# Mutating a nanobody against a YwgA family protein

The starting design is a nanobody (VHH) that sits against the N-terminus and neighbouring helices of its target, a YwgA family protein from Bacillota.

Target sequence: MLPDHAKIMALLEDTEEVIGRKKLQKIVYIGKKLNLPFQEKYTFRMYGPYSEELTLRLEELCGLGLITECKETKAGYYQYRYELSEDGASFLEKFPLDWPAERAKPVLQSLNNQSARFLELVSTMLYFDHLPNEAVETRVAELKKSQNYRPEEFKEGWEYIESLQNQ

Starting nanobody: EVQLVESGGRLVRTGGSLRLSCAASGDIFDILYMGWFRQAPGKEREVVAEILPSSGSTWHADFVKGRFTISRDNAKNTVYLQMNSLKPEDTAVYYCAALVRESGGTSVLHWGQGTQVTVSS

The two are predicted to dock like this:
Amino acid sequence: MLPDHAKIMALLEDTEEVIGRKKLQKIVYIGKKLNLPFQEKYTFRMYGPYSEELTLRLEELCGLGLITECKETKAGYYQYRYELSEDGASFLEKFPLDWPAERAKPVLQSLNNQSARFLELVSTMLYFDHLPNEAVETRVAELKKSQNYRPEEFKEGWEYIESLQNQ
Amino acid sequence: EVQLVESGGRLVRTGGSLRLSCAASGDIFDILYMGWFRQAPGKEREVVAEILPSSGSTWHADFVKGRFTISRDNAKNTVYLQMNSLKPEDTAVYYCAALVRESGGTSVLHWGQGTQVTVSS
């Protein structure tokens, strides 16, 4: 149990902050697909990747005082900011964690710097990664038709996935 | 100054049972988490069992499932590990951990010094 909480805290240490509940879900999903040792189980629906286990774990981390979730009111919407707390940082210093920190940090920082649109594309491509690349693109285009992803965006997605795999 | 003191570790035969205890004392406003970890020689420390006092929820590692049980004495800030059907591979130093809310409002992870469990054939 608690080692999986510590991995989320390590993510927030590396990224400093993650803005958006859906973004955090996608970062953990993509990291898991790229063989970072996250244990959260995912379902993948019209709303993108979602893990009930991650949501519960985030609630538990907030209740323990190890991370903060700050609700921010913006013009026409709410957004949530996740950060590691001072107590969370102290916890990580004292907790034994088997975690590939040198590989994880650049991958997680890179993912956190991407747009929501691009992360949606990449996460959906990885969902279909059991198929040949051409078939992946066809399935993503059908599933996410309203996004109108262009061929150059798919090319960027493949190049990005390859770059993270070589990290 | 929070202190965790484990006790109950000893030599026991394969198939035997043992109960470990861990008592927390000192500047305790609230205990948010308690757990048992173990470390065999040359191995990394690993989680054995965990409890969240607020909900009473417990977790046990697969390698001890059905054999070990974590429990807590609500009145005494004490956690227990009941260890049944012991095997030689359970030989390790067992450590107690607690996340404690202290009177200054901080949450601090504390570790005990450990108690040796040795399971002989």

All structures and outcomes here are computed predictions, not laboratory measurements. Residues are numbered sequentially along each chain, without an antibody scheme.

The binder's Y33, E50, L52 and W59 gather around target M1, while its L32 and L99 rest on target L64. Binder S107 meets target D87, and the binder's F37, L109 and W111 together cover the target's F91, K94, F95 and P96. This design is the current lead until a candidate beats it.

## S107->L

What does leucine do at this CDR3 position?

It underperforms badly in silico. The serine lies against target D87 and hydrogen-bonds to it through its own backbone, whereas the candidate has no reliable placement. A longer side chain may crowd this close approach.

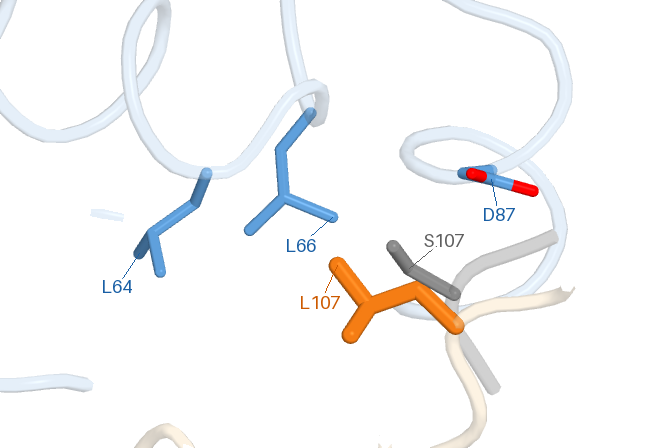
S107->L near target L64, L66 and D87, with the old side chain gray, the new one orange and target residues blue. In every panel, a dashed line is a polar contact in that particular model; only those that persist from model to model count as bonds in the text.

## E50->F

How does an aromatic ring fare here in CDR2?

It is predicted to destabilize the complex severely. The glutamate hydrogen-bonds to the backbone of target M1 and L2. Phenylalanine's side chain cannot make those bonds, which probably explains why no convincing bound arrangement emerges.

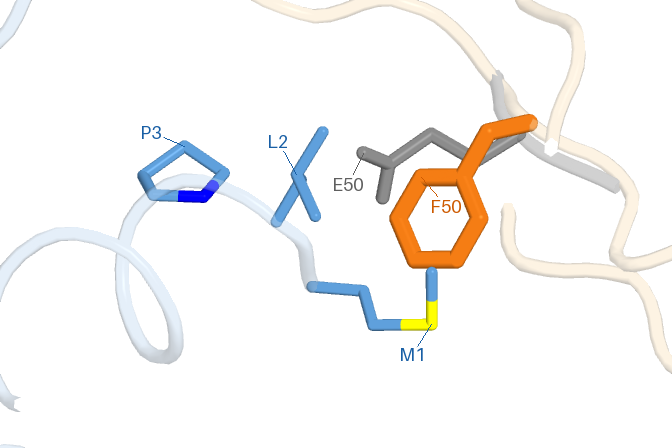
E50->F overlaid on the earlier design's pose, beside target M1, L2 and P3.

## S107->H

What happens with histidine at binder position 107?

The candidate falls far short of the current lead in silico. Serine's close fit against target D87 gives way to uncertain docking. Histidine is polar too, so the bulk of its ring is a plausible cause.

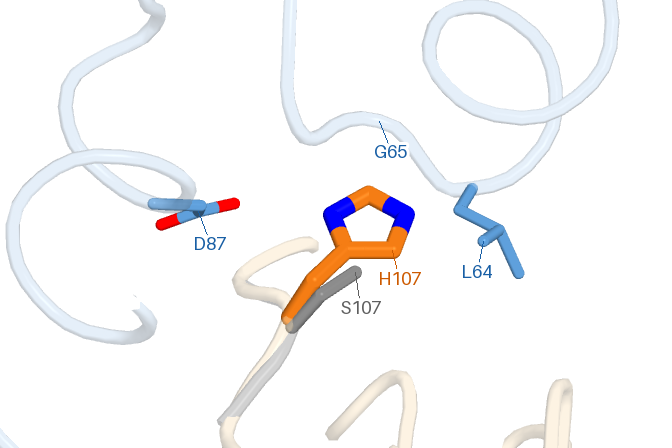
S107->H with target L64, G65 and D87.

## L52->D

What if this CDR2 leucine becomes an acid?

Strong destabilization is predicted. The leucine rests against target M1, and with aspartate the binder cannot be placed with confidence. A short, charged side chain is likely a poor partner for the greasy methionine.

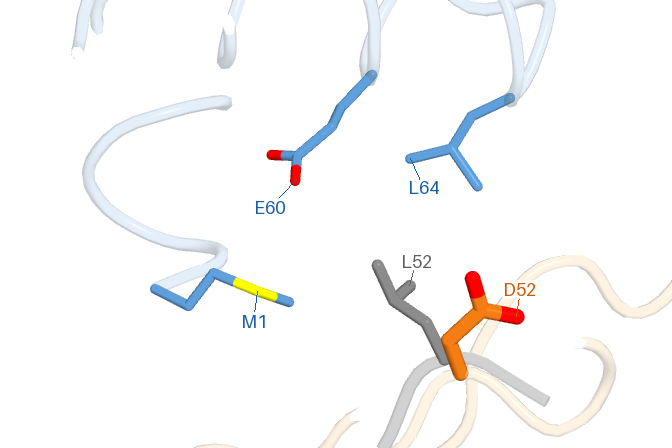
L52->D superimposed on the earlier design's pose, with target M1, E60 and L64.

## Y33->L

How does leucine compare with tyrosine in CDR1?

It underperforms by a wide margin in silico. The tyrosine touches target M1 and L2, while the candidate finds no dependable position. Leucine keeps a hydrophobic surface but may lack the ring's reach and flat face.

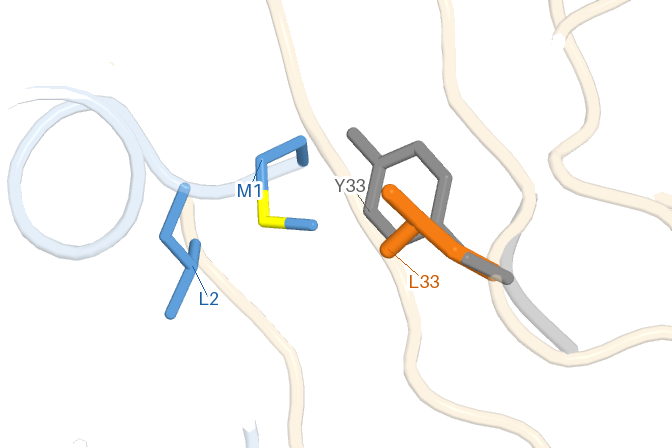
Y33->L beside target M1 and L2.

## S107->Q

What does glutamine do at binder position 107?

It is predicted to destabilize the complex greatly. The modelled arrangement is too uncertain to show whether the backbone bond to target D87 survives. Even a flexible, polar side chain seems too long here.

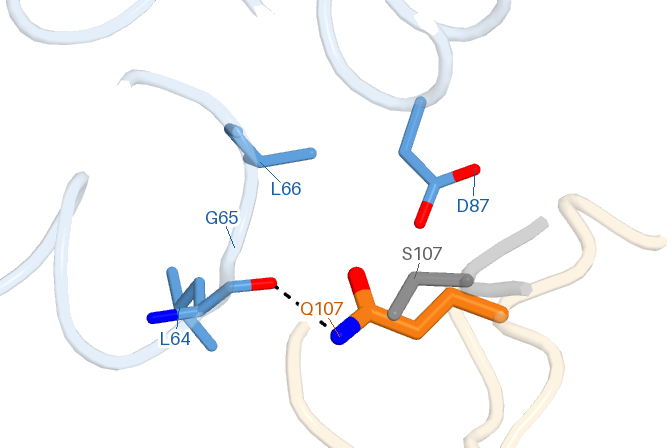
S107->Q among target L64, G65, L66 and D87.

## L109->M

What comes of exchanging one hydrophobic CDR3 residue for another?

The candidate underperforms heavily in silico. Leucine nestles among target F91, K94 and F95, but methionine leaves the docking unresolved. The patch may prefer leucine's branched shape, though the contacts do not explain so large an effect.

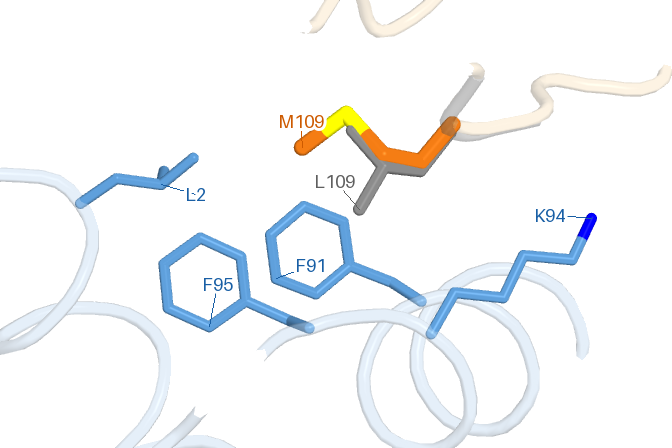
L109->M laid onto the earlier design's pose, with target L2, F91, K94 and F95.

## E50->D

What if the acid at binder position 50 is one carbon shorter?

This candidate outperforms the starting design in silico and becomes the current lead. Aspartate keeps the hydrogen bonds to the backbone of target M1 and L2 and still touches M1. Elsewhere, binder L99 gains contact with target F91, so the shorter acid may let the surfaces settle closer.

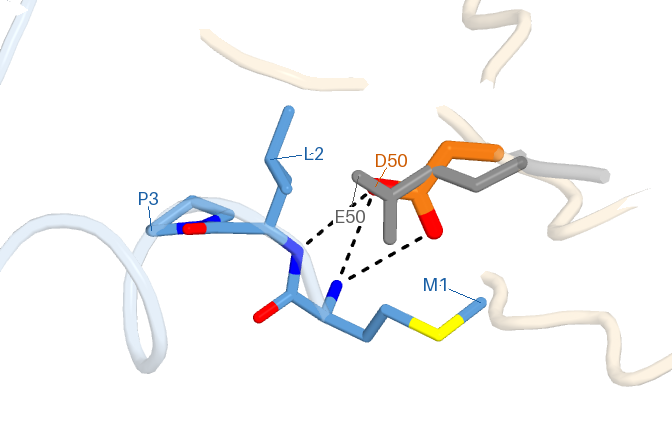
E50->D next to target M1, L2 and P3.

## R101->Y

How does tyrosine fare in place of this CDR3 arginine?

A large loss of complex stability is predicted. In the current lead, the arginine hydrogen-bonds to the backbone of target L64; the candidate has no trustworthy placement. A rigid ring may be unable to aim a donor as the flexible arginine does.

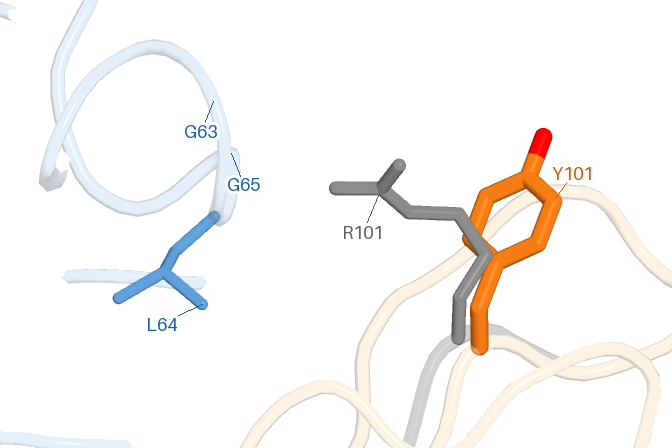
R101->Y near target G63, L64 and G65.

## S107->P

What is the effect of proline at binder position 107?

It underperforms severely in silico. The serine now hydrogen-bonds to the backbone of target L64 as well as to target D87, while proline leaves the binding mode in doubt. Proline lacks both a hydroxyl and a backbone NH, and may also distort the loop.

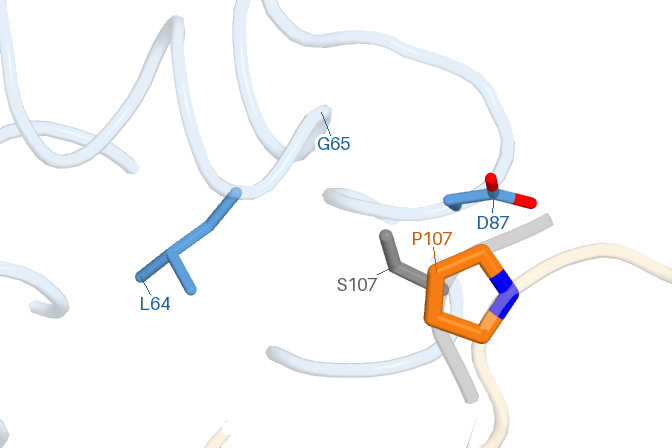
S107->P with target L64, G65 and D87.

## T106->R

What happens when this CDR3 threonine becomes arginine?

The mutation is predicted to stabilize the complex, and it joins D50 in the current lead. Threonine only grazes target D87, whereas arginine forms a salt bridge with it. Its length and positive charge appear well matched to this acid.

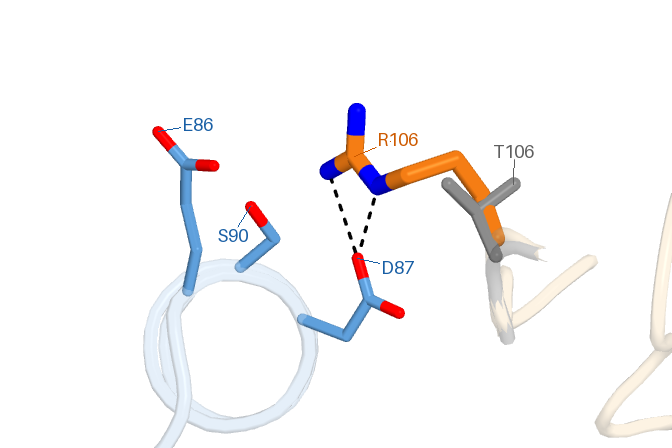
T106->R beside target E86, D87 and S90.

## S107->L alongside D50 and R106

How does leucine at position 107 behave in the updated binder?

It underperforms the current lead by far in silico. Leucine touches target L66 and D87 but gives up serine's hydrogen bonds to target L64 and D87. Binder L99 loses target L64 and L66, and binder L52 loses target E60, although binder S57 picks up target M1. The extra bulk seems to shift the wider interface.

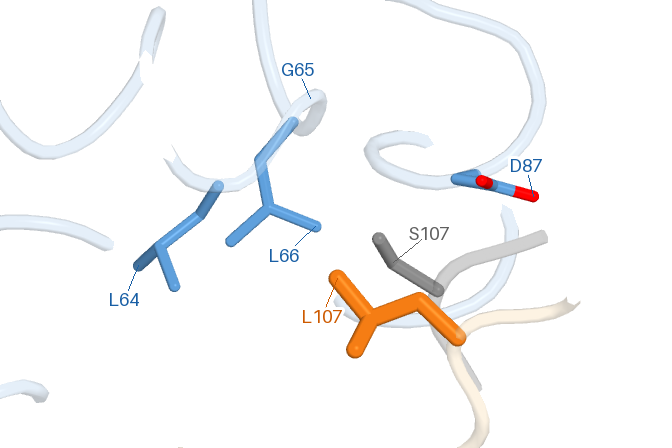
S107->L among target L64, G65, L66 and D87.

## L109->Y

What does an aromatic side chain do at binder position 109?

It is predicted to destabilize the complex sharply. Leucine's fit against target F91, K94 and F95 is replaced by no clear arrangement. Together with the methionine result, this suggests that the patch is selective about shape.

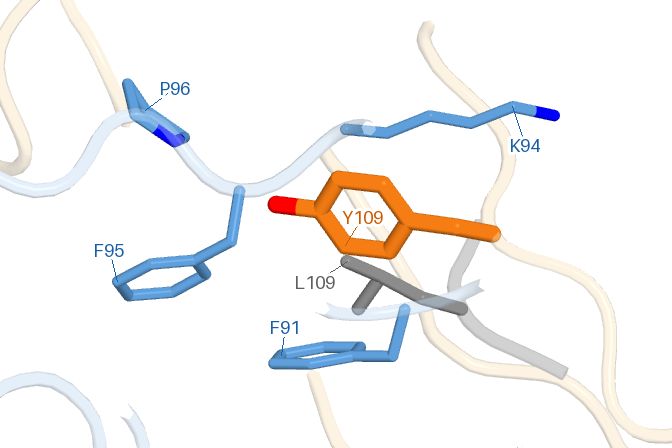
L109->Y with target F91, K94, F95 and P96.

## S57->R

What if this CDR2 serine becomes arginine?

The candidate outperforms the current lead in silico and takes its place, keeping D50 and R106. Serine scarcely reaches target M1, but arginine lies against target L56 and forms a salt bridge with target E60. Binder W111 also gains contact with target F95. These additions apparently outweigh repulsion from the target's own R57 nearby.

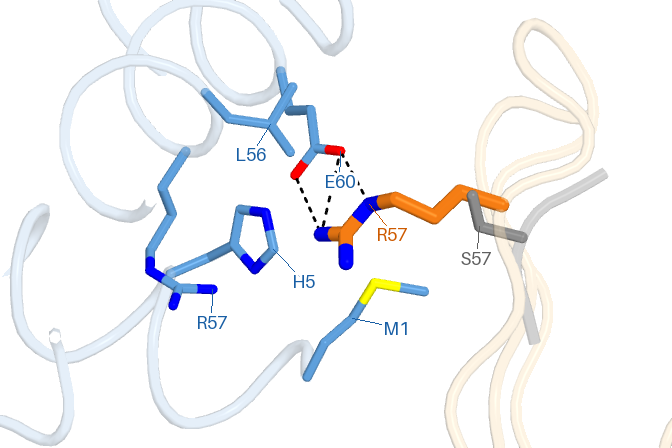
Binder S57->R with target M1, H5, L56, R57 and E60.

## R57->V

How does valine compare with arginine at binder position 57?

It underperforms in silico. The contact with target L56 and the salt bridge to target E60 disappear, leaving a faint touch on target M1. Binder E44 also comes near target D98, bringing negative charges together.

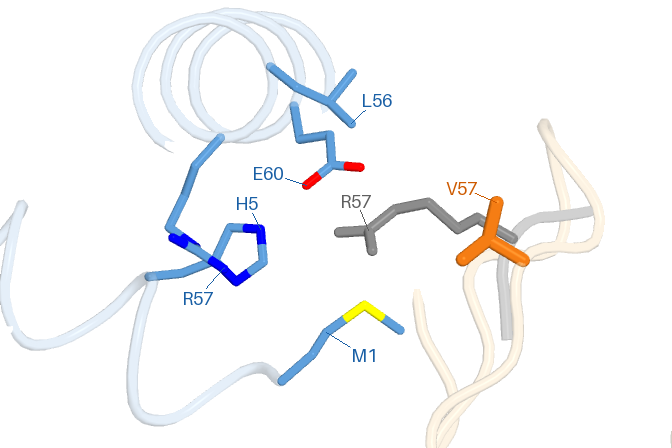
Binder R57->V near target M1, H5, L56, R57 and E60.

## V108->G

What follows from removing this CDR3 side chain?

The complex is predicted to be less stable. Valine only brushes target K94, and glycine makes no lasting contact. However, binder R101 and S107 lose their hydrogen bonds to target L64, and S107 no longer nestles against target D87, even as binder R106 gains a salt bridge with target E86. Valine probably helps hold the loop's shape.

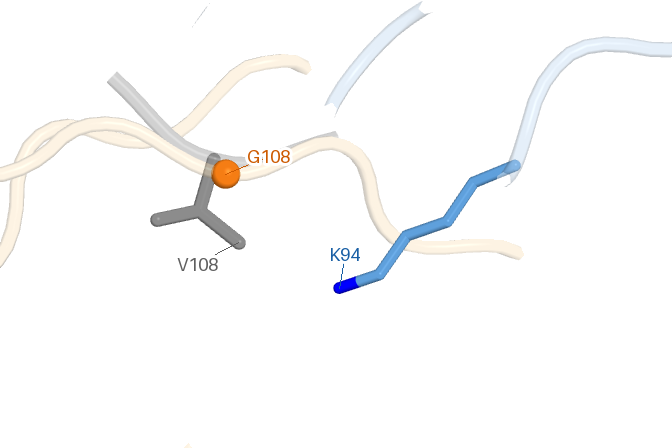
V108->G beside target K94.

## R57->N

What does a neutral, polar residue do at binder position 57?

Asparagine is predicted to destabilize the complex. It gives up arginine's contacts with target L56 and E60 and hardly meets target M1, while binder W111 loses target F95. Like serine and valine, it seems to lack the necessary reach and charge.

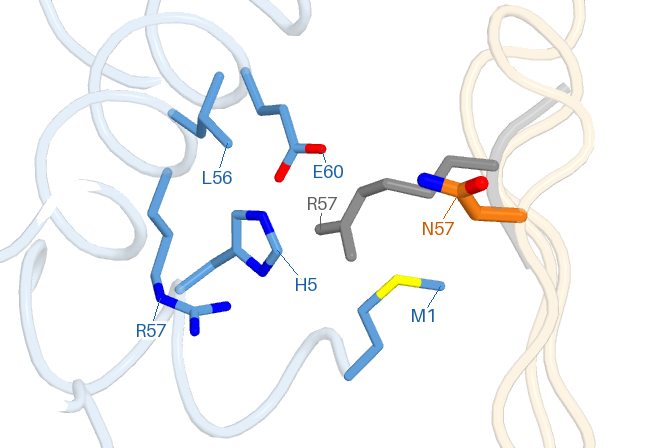
Binder R57->N with target M1, H5, L56, R57 and E60.

## S107->V

How does valine fare at binder position 107?

It roughly ties with the current lead in silico, so serine stays. Valine loses the hydrogen bond to target L64 but keeps the backbone bond and close contact with target D87. Binder R101 also loses its bond to target L64, and binder L99 parts from target L66. Compactness and the D87 bond may therefore matter more than serine's hydroxyl.

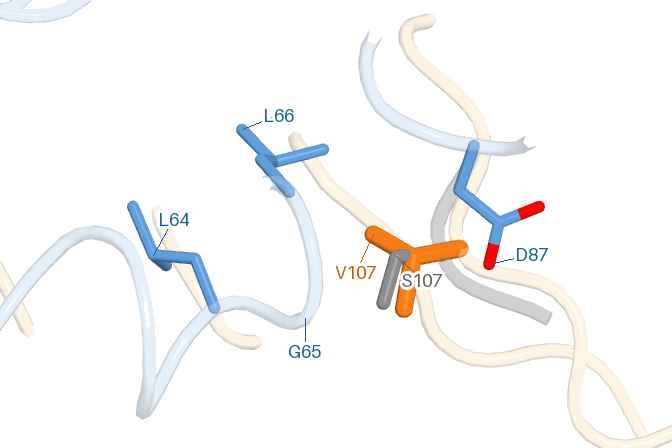
S107->V among target L64, G65, L66 and D87.

## E50->D + S57->R + T106->R

The best design overall carries these three mutations. It far outperforms the starting design in silico, and its interface is predicted with confidence.

Final nanobody: EVQLVESGGRLVRTGGSLRLSCAASGDIFDILYMGWFRQAPGKEREVVADILPSSGRTWHADFVKGRFTISRDNAKNTVYLQMNSLKPEDTAVYYCAALVRESGGRSVLHWGQGTQVTVSS

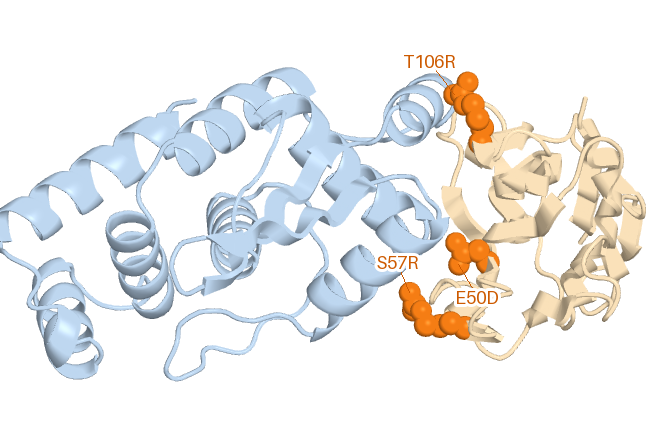
The whole final complex, with the target pale blue, the binder pale orange and the side chains from E50->D + S57->R + T106->R as orange spheres.

What does this target want from a binder?

At the target's N-terminus, the predictions favor a short acid at binder position 50 to accept backbone hydrogen bonds, flanked by aromatic Y33 and hydrophobic L52. They favor long, positive side chains at binder positions 57 and 106, where arginines pair with target E60 and D87 respectively. In CDR3 they also prefer arginine at 101, a compact serine or valine at 107, valine over glycine at 108, and leucine at 109 against target F91, K94 and F95.

The same predictions argue against longer side chains or proline at binder position 107, short neutral residues at 57, phenylalanine at 50 and aspartate at 52. They also disfavor leucine at 33, tyrosine at 101, and methionine or tyrosine at 109.